# Designing a minibinder against a bacterial LPD11 domain-containing protein

Target sequence: MLTKKQNIELGRFALDIESHDEQFKYMLLNRLQTDCKYYLGYGNGNERRLWGETVEMHIEYMYIIYDSLKIKPEWLTEQQIKVYSDLMLQIKNDKNF

Starting binder sequence: MKGYKFSKKEQAEYIKSLLEEALEEDNPEKGIKLIFYAIMFLPLILEDNKDPEVKKLKKEIYELLIKAFKKFGLSEEEQKKFLKIIYKIN

Predicted structure:
């Protein structure tokens, strides 16, 4: 569940991302995916290593970038982002409860 | 599904260009933002890479980063804050 401050930040990010070229968007999305792979693997669920600072914010950043792309990347689908979200949240919830 | 996948060389060249732009930028706020973006992308190219062009680009990027920190007068604490982004991937 996102706080009011987090929702304001996501709104700011969505506007900011539109000011950048396509290469910026692809490279950032690639970086965020790399963070997900680390979190699920060697990162052992360490949320502090995520660019987005929390799993929830990290995934929201990925959706925002993905939705802003005119041509979706061949190396990442919206369904894969959902899979990252489900797996990462499961690990986070298991650790907290 | 379609889209661009950039090579390590292309990623390194983009990062280098951000730092070169920062070194040309007179507005400190814009220059520091360019440095932030360059650091944000560094994890994409940190992996050991056999391509000597990528190795050369990585060395050039680190040298440019040092110059950019000096140009904008970033303290050691500010530099550590920016470089912390890199360590999030280790």
């Amino acid at each position: 569940m996102l706080t009011k401050k987090q929702n304001i930040e996501l709104g700011r990010f969505a506007l900011d991302i539109e000011s950048h070229d396509e290469q910026f968007k692809y490279m950032l999305l690639n970086r965020l995916q790399t963070d997900c792979k680390y979190y699920l693997g060697y990162g052992n669920g360490n949320e502090r290593r995520l660019w987005g600072e929390t799993v929830e914010m990290h995934i929201e950043y990925m959706y925002i970038i993905y939705d802003s792309l005119k041509i979706k990347p061949e190396w990442l689908t919206e369904q894969q982002i959902k899979v990252y979200s489900d797996l990462m949240l499961q690990i986070k919830n298991d650790k907290n409860f | 599904m379609k889209g661009y996948k950039f090579s390590k060389k292309e990623q390194a060249e983009y990062i280098k260009s951000l730092l070169e732009e920062a070194l040309e930028e007179d507005n400190p706020e814009k220059g520091i933002k360019l440095i932030f973006y360059a650091i944000m992308f560094l994890p994409l190219i940190l992996e050991d890479n056999k391509d000597p062009e990528v190795k050369k680009l990585k060395k050039e990027i680190y040298e440019l980063l040092i110059k950019a920190f000096k140009k904008f007068g970033l303290s050691e604490e500010e530099q550590k804050k920016f470089l912390k982004i890199i360590y999030k991937i280790n």

All structures here are computed, and each effect comes from comparing predicted interfaces rather than from measurement.

## Step 1

What do phenylalanine in place of Tyr14 (binder helix 1) and histidine in place of Leu44 (helix 2) do? They are predicted to impair binding severely. Both original residues pack against target Met27, with Tyr14 also covering Gln23 and Phe24, and Leu44 covering Asn30 and Arg31. The variant cannot be placed reliably, so neither mutation can be singled out.

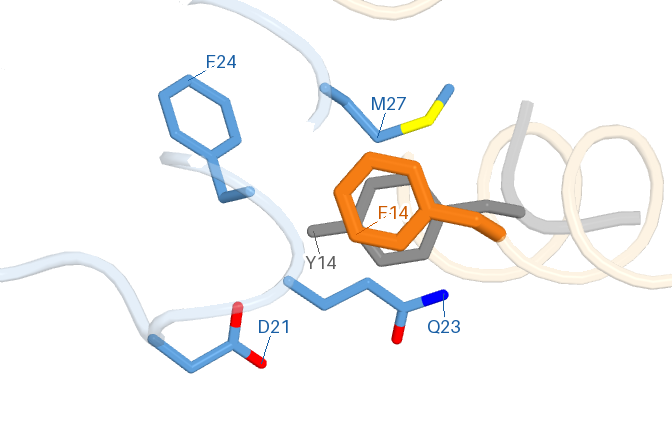
Phenylalanine replacing Tyr14 near target Asp21, Gln23, Phe24 and Met27, with the old side chain gray, the new one orange and the target blue. These views use one predicted model apiece and draw its polar contacts as dashes; the description keeps to bonds found in a majority of the models.

## Step 2

What about asparagine in place of Ile15 (helix 1) and glycine in place of Ile85 (helix 4)? The modelled interaction gets weaker. The isoleucines only graze target Met27 and Arg31, respectively, and their replacements make no lasting contact. They may matter by supporting the binder's fold.

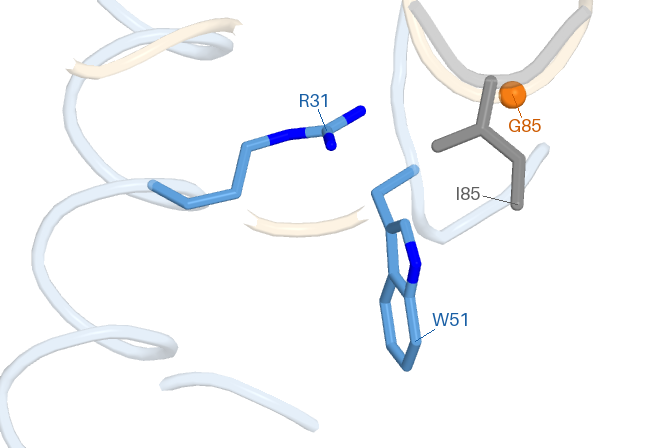
Glycine replacing Ile85, with target Arg31 and Trp51.

## Step 3

How does the binder fare with tyrosine in place of Glu10 (helix 1) and glutamate in place of Met40 (helix 2)? The calculation strongly disfavors the pair, finding no dependable pose. Glu10 merely brushes target Gln23, whereas Met40 nestles against Phe24, Leu28 and Trp51. Burying a charge in that hydrophobic patch is the likelier problem.

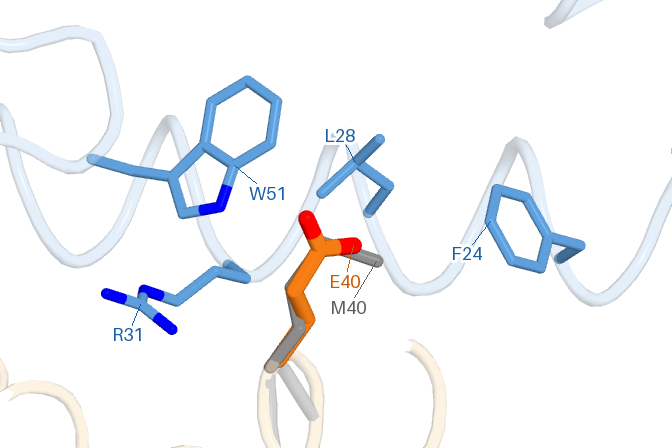
Glutamate replacing Met40, laid onto the earlier pose, with target Phe24, Leu28, Arg31 and Trp51.

## Step 4

What follows from leucine in place of Phe41 (helix 2) and glutamine in place of the terminal Asn90? Predicted binding is essentially unchanged, so the starting design remains the current lead. Leucine covers target Phe24, Met27 and Leu28 as phenylalanine does, suggesting that a ring is optional. Gln90 gives up only glancing contact with target Tyr38 and Arg49.

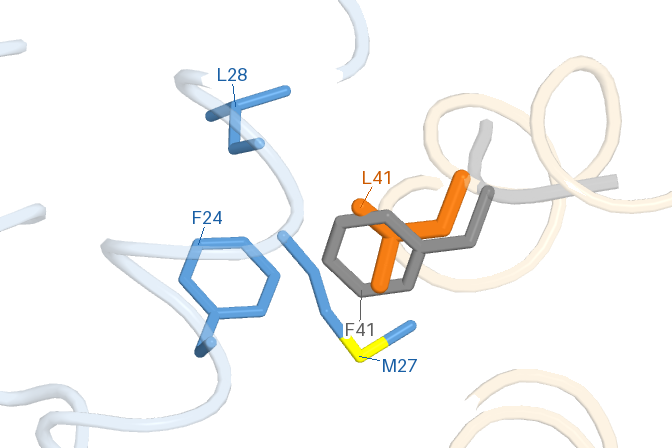
Leucine replacing Phe41, with target Phe24, Met27 and Leu28.

## Step 5

In the N-terminal loop, what do phenylalanine in place of Gly3 and leucine in place of Tyr4 achieve? They are predicted to impair binding. Phe3 takes over Tyr4's packing on target Tyr26, while Leu4 rests on Glu74 and the backbone hydrogen bond to Trp75 disappears. Losing glycine's flexibility may contribute.

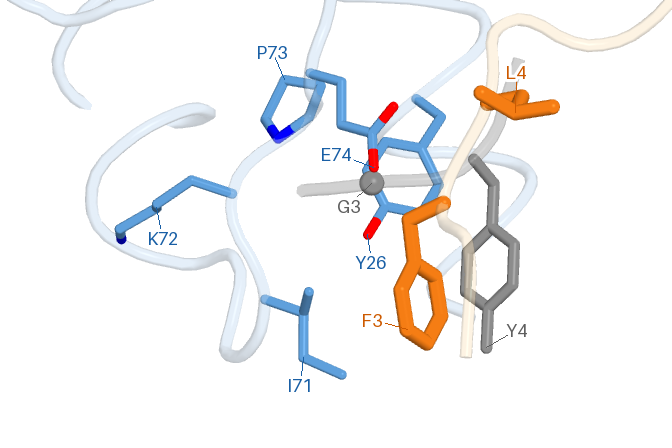
Phenylalanine replacing Gly3 and leucine replacing Tyr4, with target Tyr26 and the Ile71–Glu74 loop.

## Step 6

What happens with leucine in place of Lys5 (N-terminal loop) and tyrosine in place of Phe36 (helix 2)? The modelled interaction gets much stronger, and this variant becomes the current lead. Leu5 packs on target Trp75, which lysine hardly reaches. Tyr36, with its added hydroxyl, hydrogen-bonds to target Trp51, where phenylalanine has no stable contact. Binder Tyr14 also settles against target Asp21. Either mutation, or both, could account for the gain.

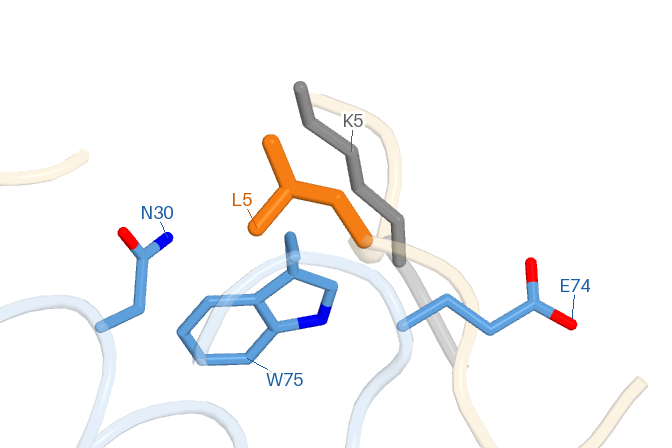
Leucine replacing Lys5, with target Asn30, Glu74 and Trp75.

## Step 7

How about methionine in place of Phe41, together with glutamine in place of Asn90? This pair is heavily disfavored by the calculation. Met41 keeps target Phe24 and Met27 but misses Leu28, and binder Tyr37 loses its hydrogen bond to target His20. New bonds, including one from the Gln90 backbone to target Tyr38, do not compensate. Since Gln90 is tolerated in step 4, the flexible methionine is the likelier cause.

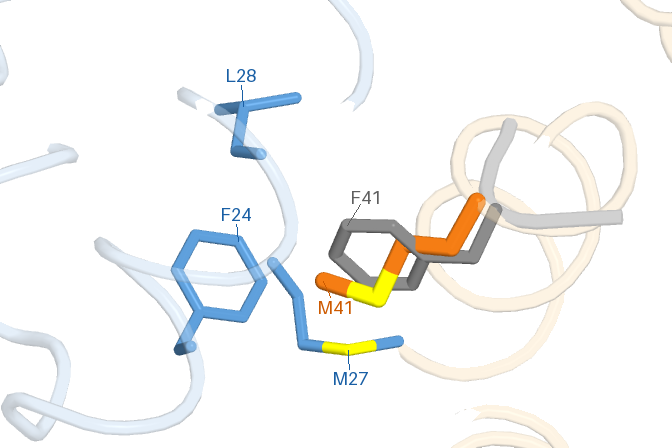
Methionine replacing Phe41, with target Phe24, Met27 and Leu28.

## Step 8

What comes of phenylalanine in place of Lys2 and arginine in place of Gly3, near the N-terminus? Predicted binding weakens. Phe2 only skims target Glu74, and Arg3 loses glycine's light contact with Tyr26 and the Ile71–Glu74 loop. As in step 5, a side chain at position 3 may hinder close approach.

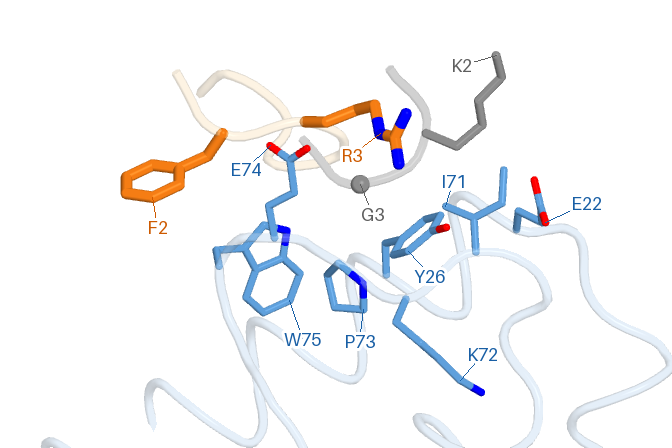
Phenylalanine replacing Lys2 and arginine replacing Gly3, with target Glu22, Tyr26 and Ile71–Trp75.

## Step 9

What do methionine in place of Leu44 and asparagine in place of Lys88 (C-terminal loop) do? The modelled interaction gets far weaker. Met44 retains leucine's partners, but Asn88 loses lysine's packing on target Arg49. At the other end, binder Leu5 leaves target Trp75, and Phe6 leaves Gln23 and Tyr26. The contacts do not reveal which mutation drives this shift.

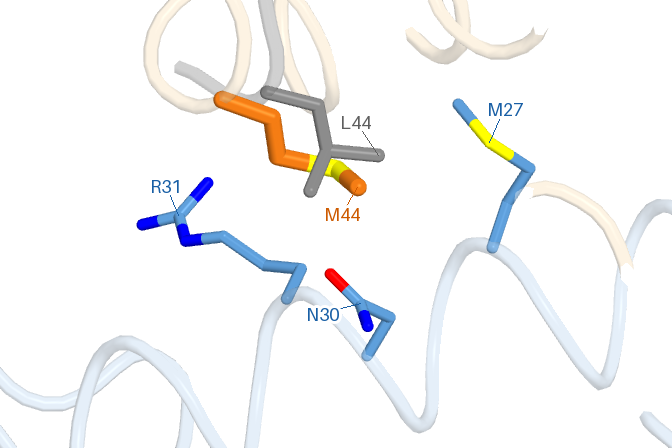
Methionine replacing Leu44, with target Met27, Asn30 and Arg31.

## Step 10

Within helix 2, what is the effect of lysine in place of Tyr37 and leucine in place of Phe41? The calculation shows no clear preference, and the current lead stays. Like tyrosine, Lys37 hydrogen-bonds to target His20 and packs on His20 and Phe24, plausibly because it too combines a nonpolar body with a polar tip. Leu41 again preserves phenylalanine's contacts, though binder Tyr36 loses its bond to target Trp51.

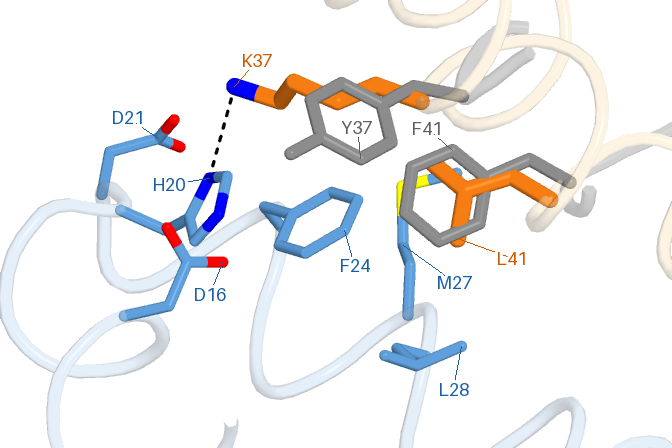
Lysine replacing Tyr37 and leucine replacing Phe41, with target Asp16, His20, Asp21, Phe24, Met27 and Leu28.

## Step 11

What about glutamate in place of Gln11 (helix 1) and valine in place of Ile39 (helix 2)? Predicted binding holds level, and neither mutation is kept. Glutamate, similar in shape to glutamine, still lies against target Met27. Position 39 makes no persistent target contact with either side chain.

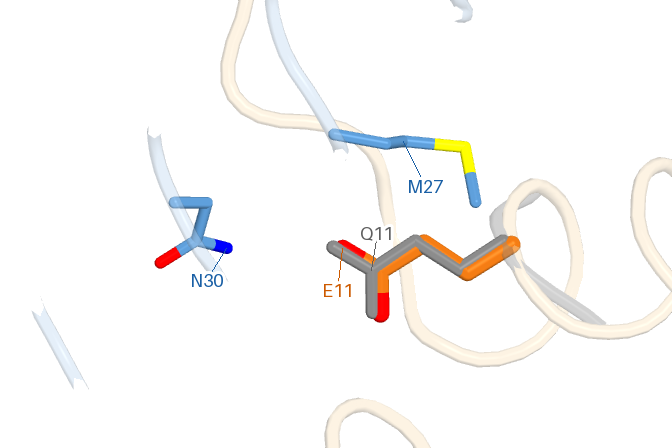
Glutamate replacing Gln11, with target Met27 and Asn30.

## Step 12

How do aspartate in place of Leu44 and phenylalanine in place of Tyr87 (helix 4) fare? They are predicted to impair binding sharply, and no reliable pose emerges. Tyr87 only brushes target Arg49, so suspicion falls on position 44. Despite target Arg31 nearby, a short, charged side chain probably cannot replace leucine's nonpolar packing.

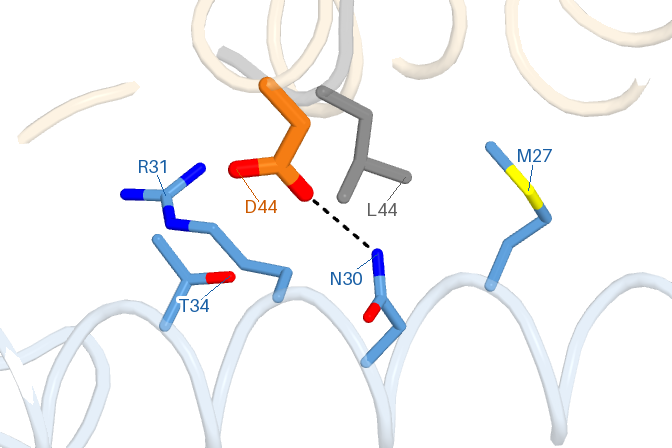
Aspartate replacing Leu44, with target Met27, Asn30, Arg31 and Thr34.

## Step 13

What results from valine in place of Gly3 and serine in place of Leu44? The calculation disfavors them by a wide margin. Little Ser44 loses target Met27 and just grazes Asn30, Arg31 and Thr34. Val3 holds no contact, and binder Leu5 slips off target Trp75. Both mutations may reduce how closely the surfaces fit.

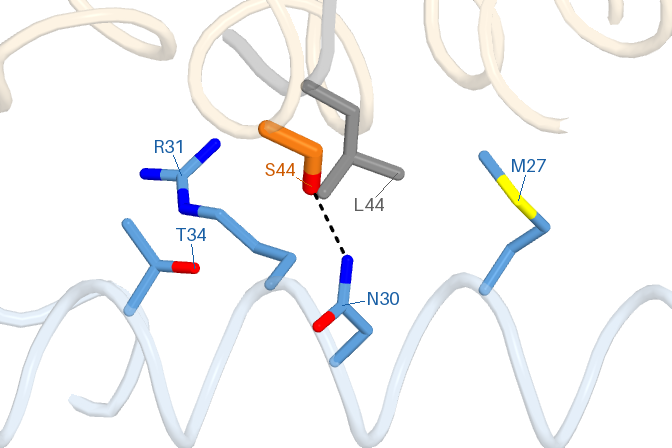
Serine replacing Leu44, with target Met27, Asn30, Arg31 and Thr34.

## Step 14

In the terminal loops, what do lysine in place of Tyr4 and glycine in place of Ile89 do? They are predicted to improve binding, and both pass into the current lead. Position 4 stays peripheral: tyrosine by now only brushes target Trp75, and lysine lightly touches Tyr26, Glu74 and Trp75. Gly89 trades isoleucine's packing on target Arg31 for a backbone-to-backbone hydrogen bond with Arg49. Glycine's flexibility may allow that approach, although its contribution is not isolated.

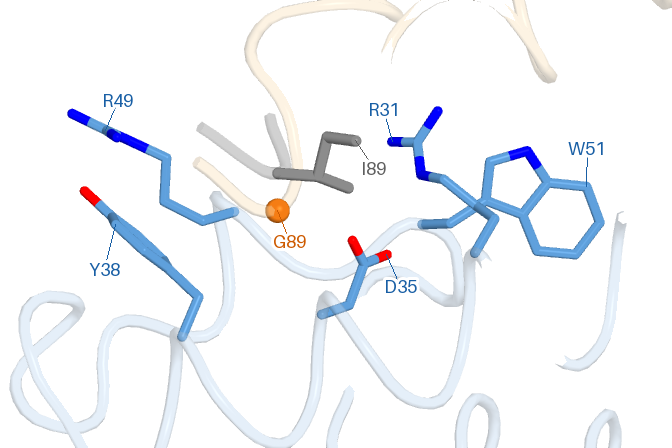
Glycine replacing Ile89, with target Arg31, Asp35, Tyr38, Arg49 and Trp51.

## Step 15

What happens with tryptophan in place of Phe41 and tyrosine in place of Gly89? The modelled interaction weakens greatly. Trp41 extends its packing to target Arg31 and hydrogen-bonds to the Met27 backbone, while Tyr89 swaps the Arg49 backbone bond for a bond to Asp35. However, binder Tyr14 and Tyr37 lose their hydrogen bonds to target Asp21 and His20. The added bulk may displace these neighboring contacts.

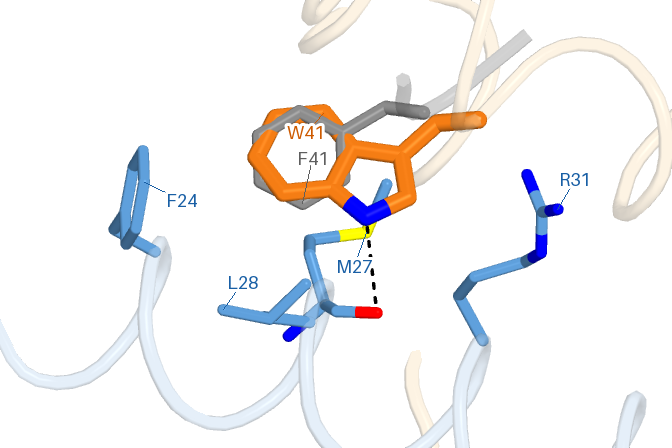
Tryptophan replacing Phe41, with target Phe24, Met27, Leu28 and Arg31.

## Step 16

What about asparagine in place of the N-terminal Met1 and glutamine in place of Ile85? The pair is disfavored by the calculation. Asn1 loses a faint contact with target Ile71. Gln85 only skims target Arg31 and Trp51, lacking Ile85's backbone hydrogen bond to Arg31. Together with step 2, this suggests that isoleucine helps position helix 4.

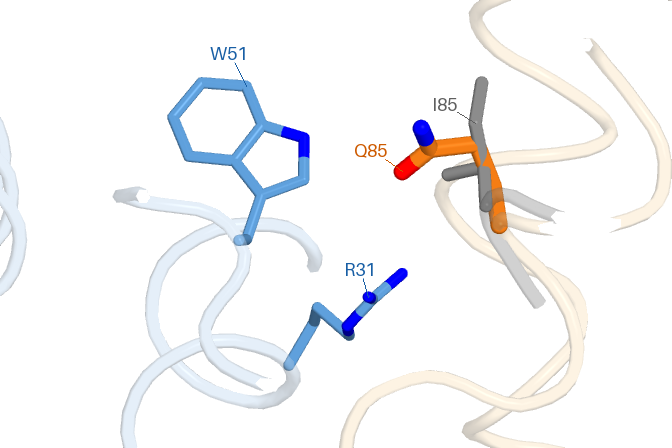
Glutamine replacing Ile85, with target Arg31 and Trp51.

## What this target wants from a binder

The best design comes from step 14 and carries Lys4, Leu5, Tyr36 and Gly89. Its modelled pose is confident, and its predicted binding is far stronger than the starting design's.

Final binder sequence: MKGKLFSKKEQAEYIKSLLEEALEEDNPEKGIKLIYYAIMFLPLILEDNKDPEVKKLKKEIYELLIKAFKKFGLSEEEQKKFLKIIYKGN

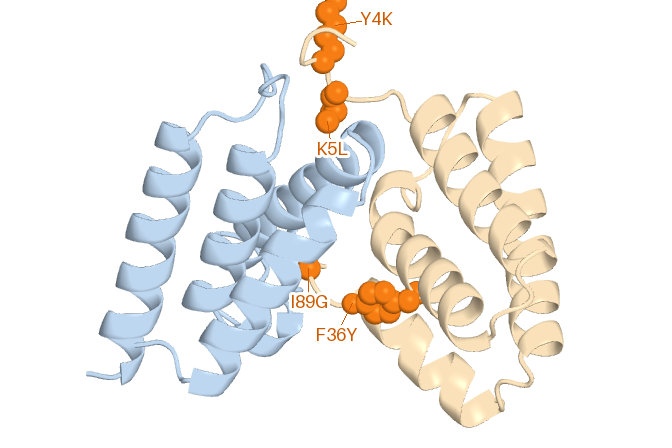
The final complex, with the target pale blue, the binder pale orange and the side chains that differ from the start as orange spheres.

The predictions favor a hydrophobic center against the target helix bearing Phe24, Met27, Leu28 and Arg31. The binder supplies it with Tyr14, Ile15, Met40, phenylalanine or leucine at 41, and Leu44. Around this center they favor side chains that can hydrogen-bond: Tyr14 to target Asp21, Tyr36 to Trp51, and tyrosine or lysine at 37 to His20.

In the binder's loops, they favor Leu5 against target Trp75, Phe6 against Gln23 and Tyr26, and Lys88 along Arg49–Trp51. Glycines at 3 and 89 form backbone bonds with target Glu74 and Arg49.

Because mutations come in pairs, the cautions are inferences. The predictions argue against a charge at binder position 40, methionine or tryptophan at 41, and bulk at 3 or 89. They also favor keeping Ile85 and Leu44, since every variant that replaces either fares worse.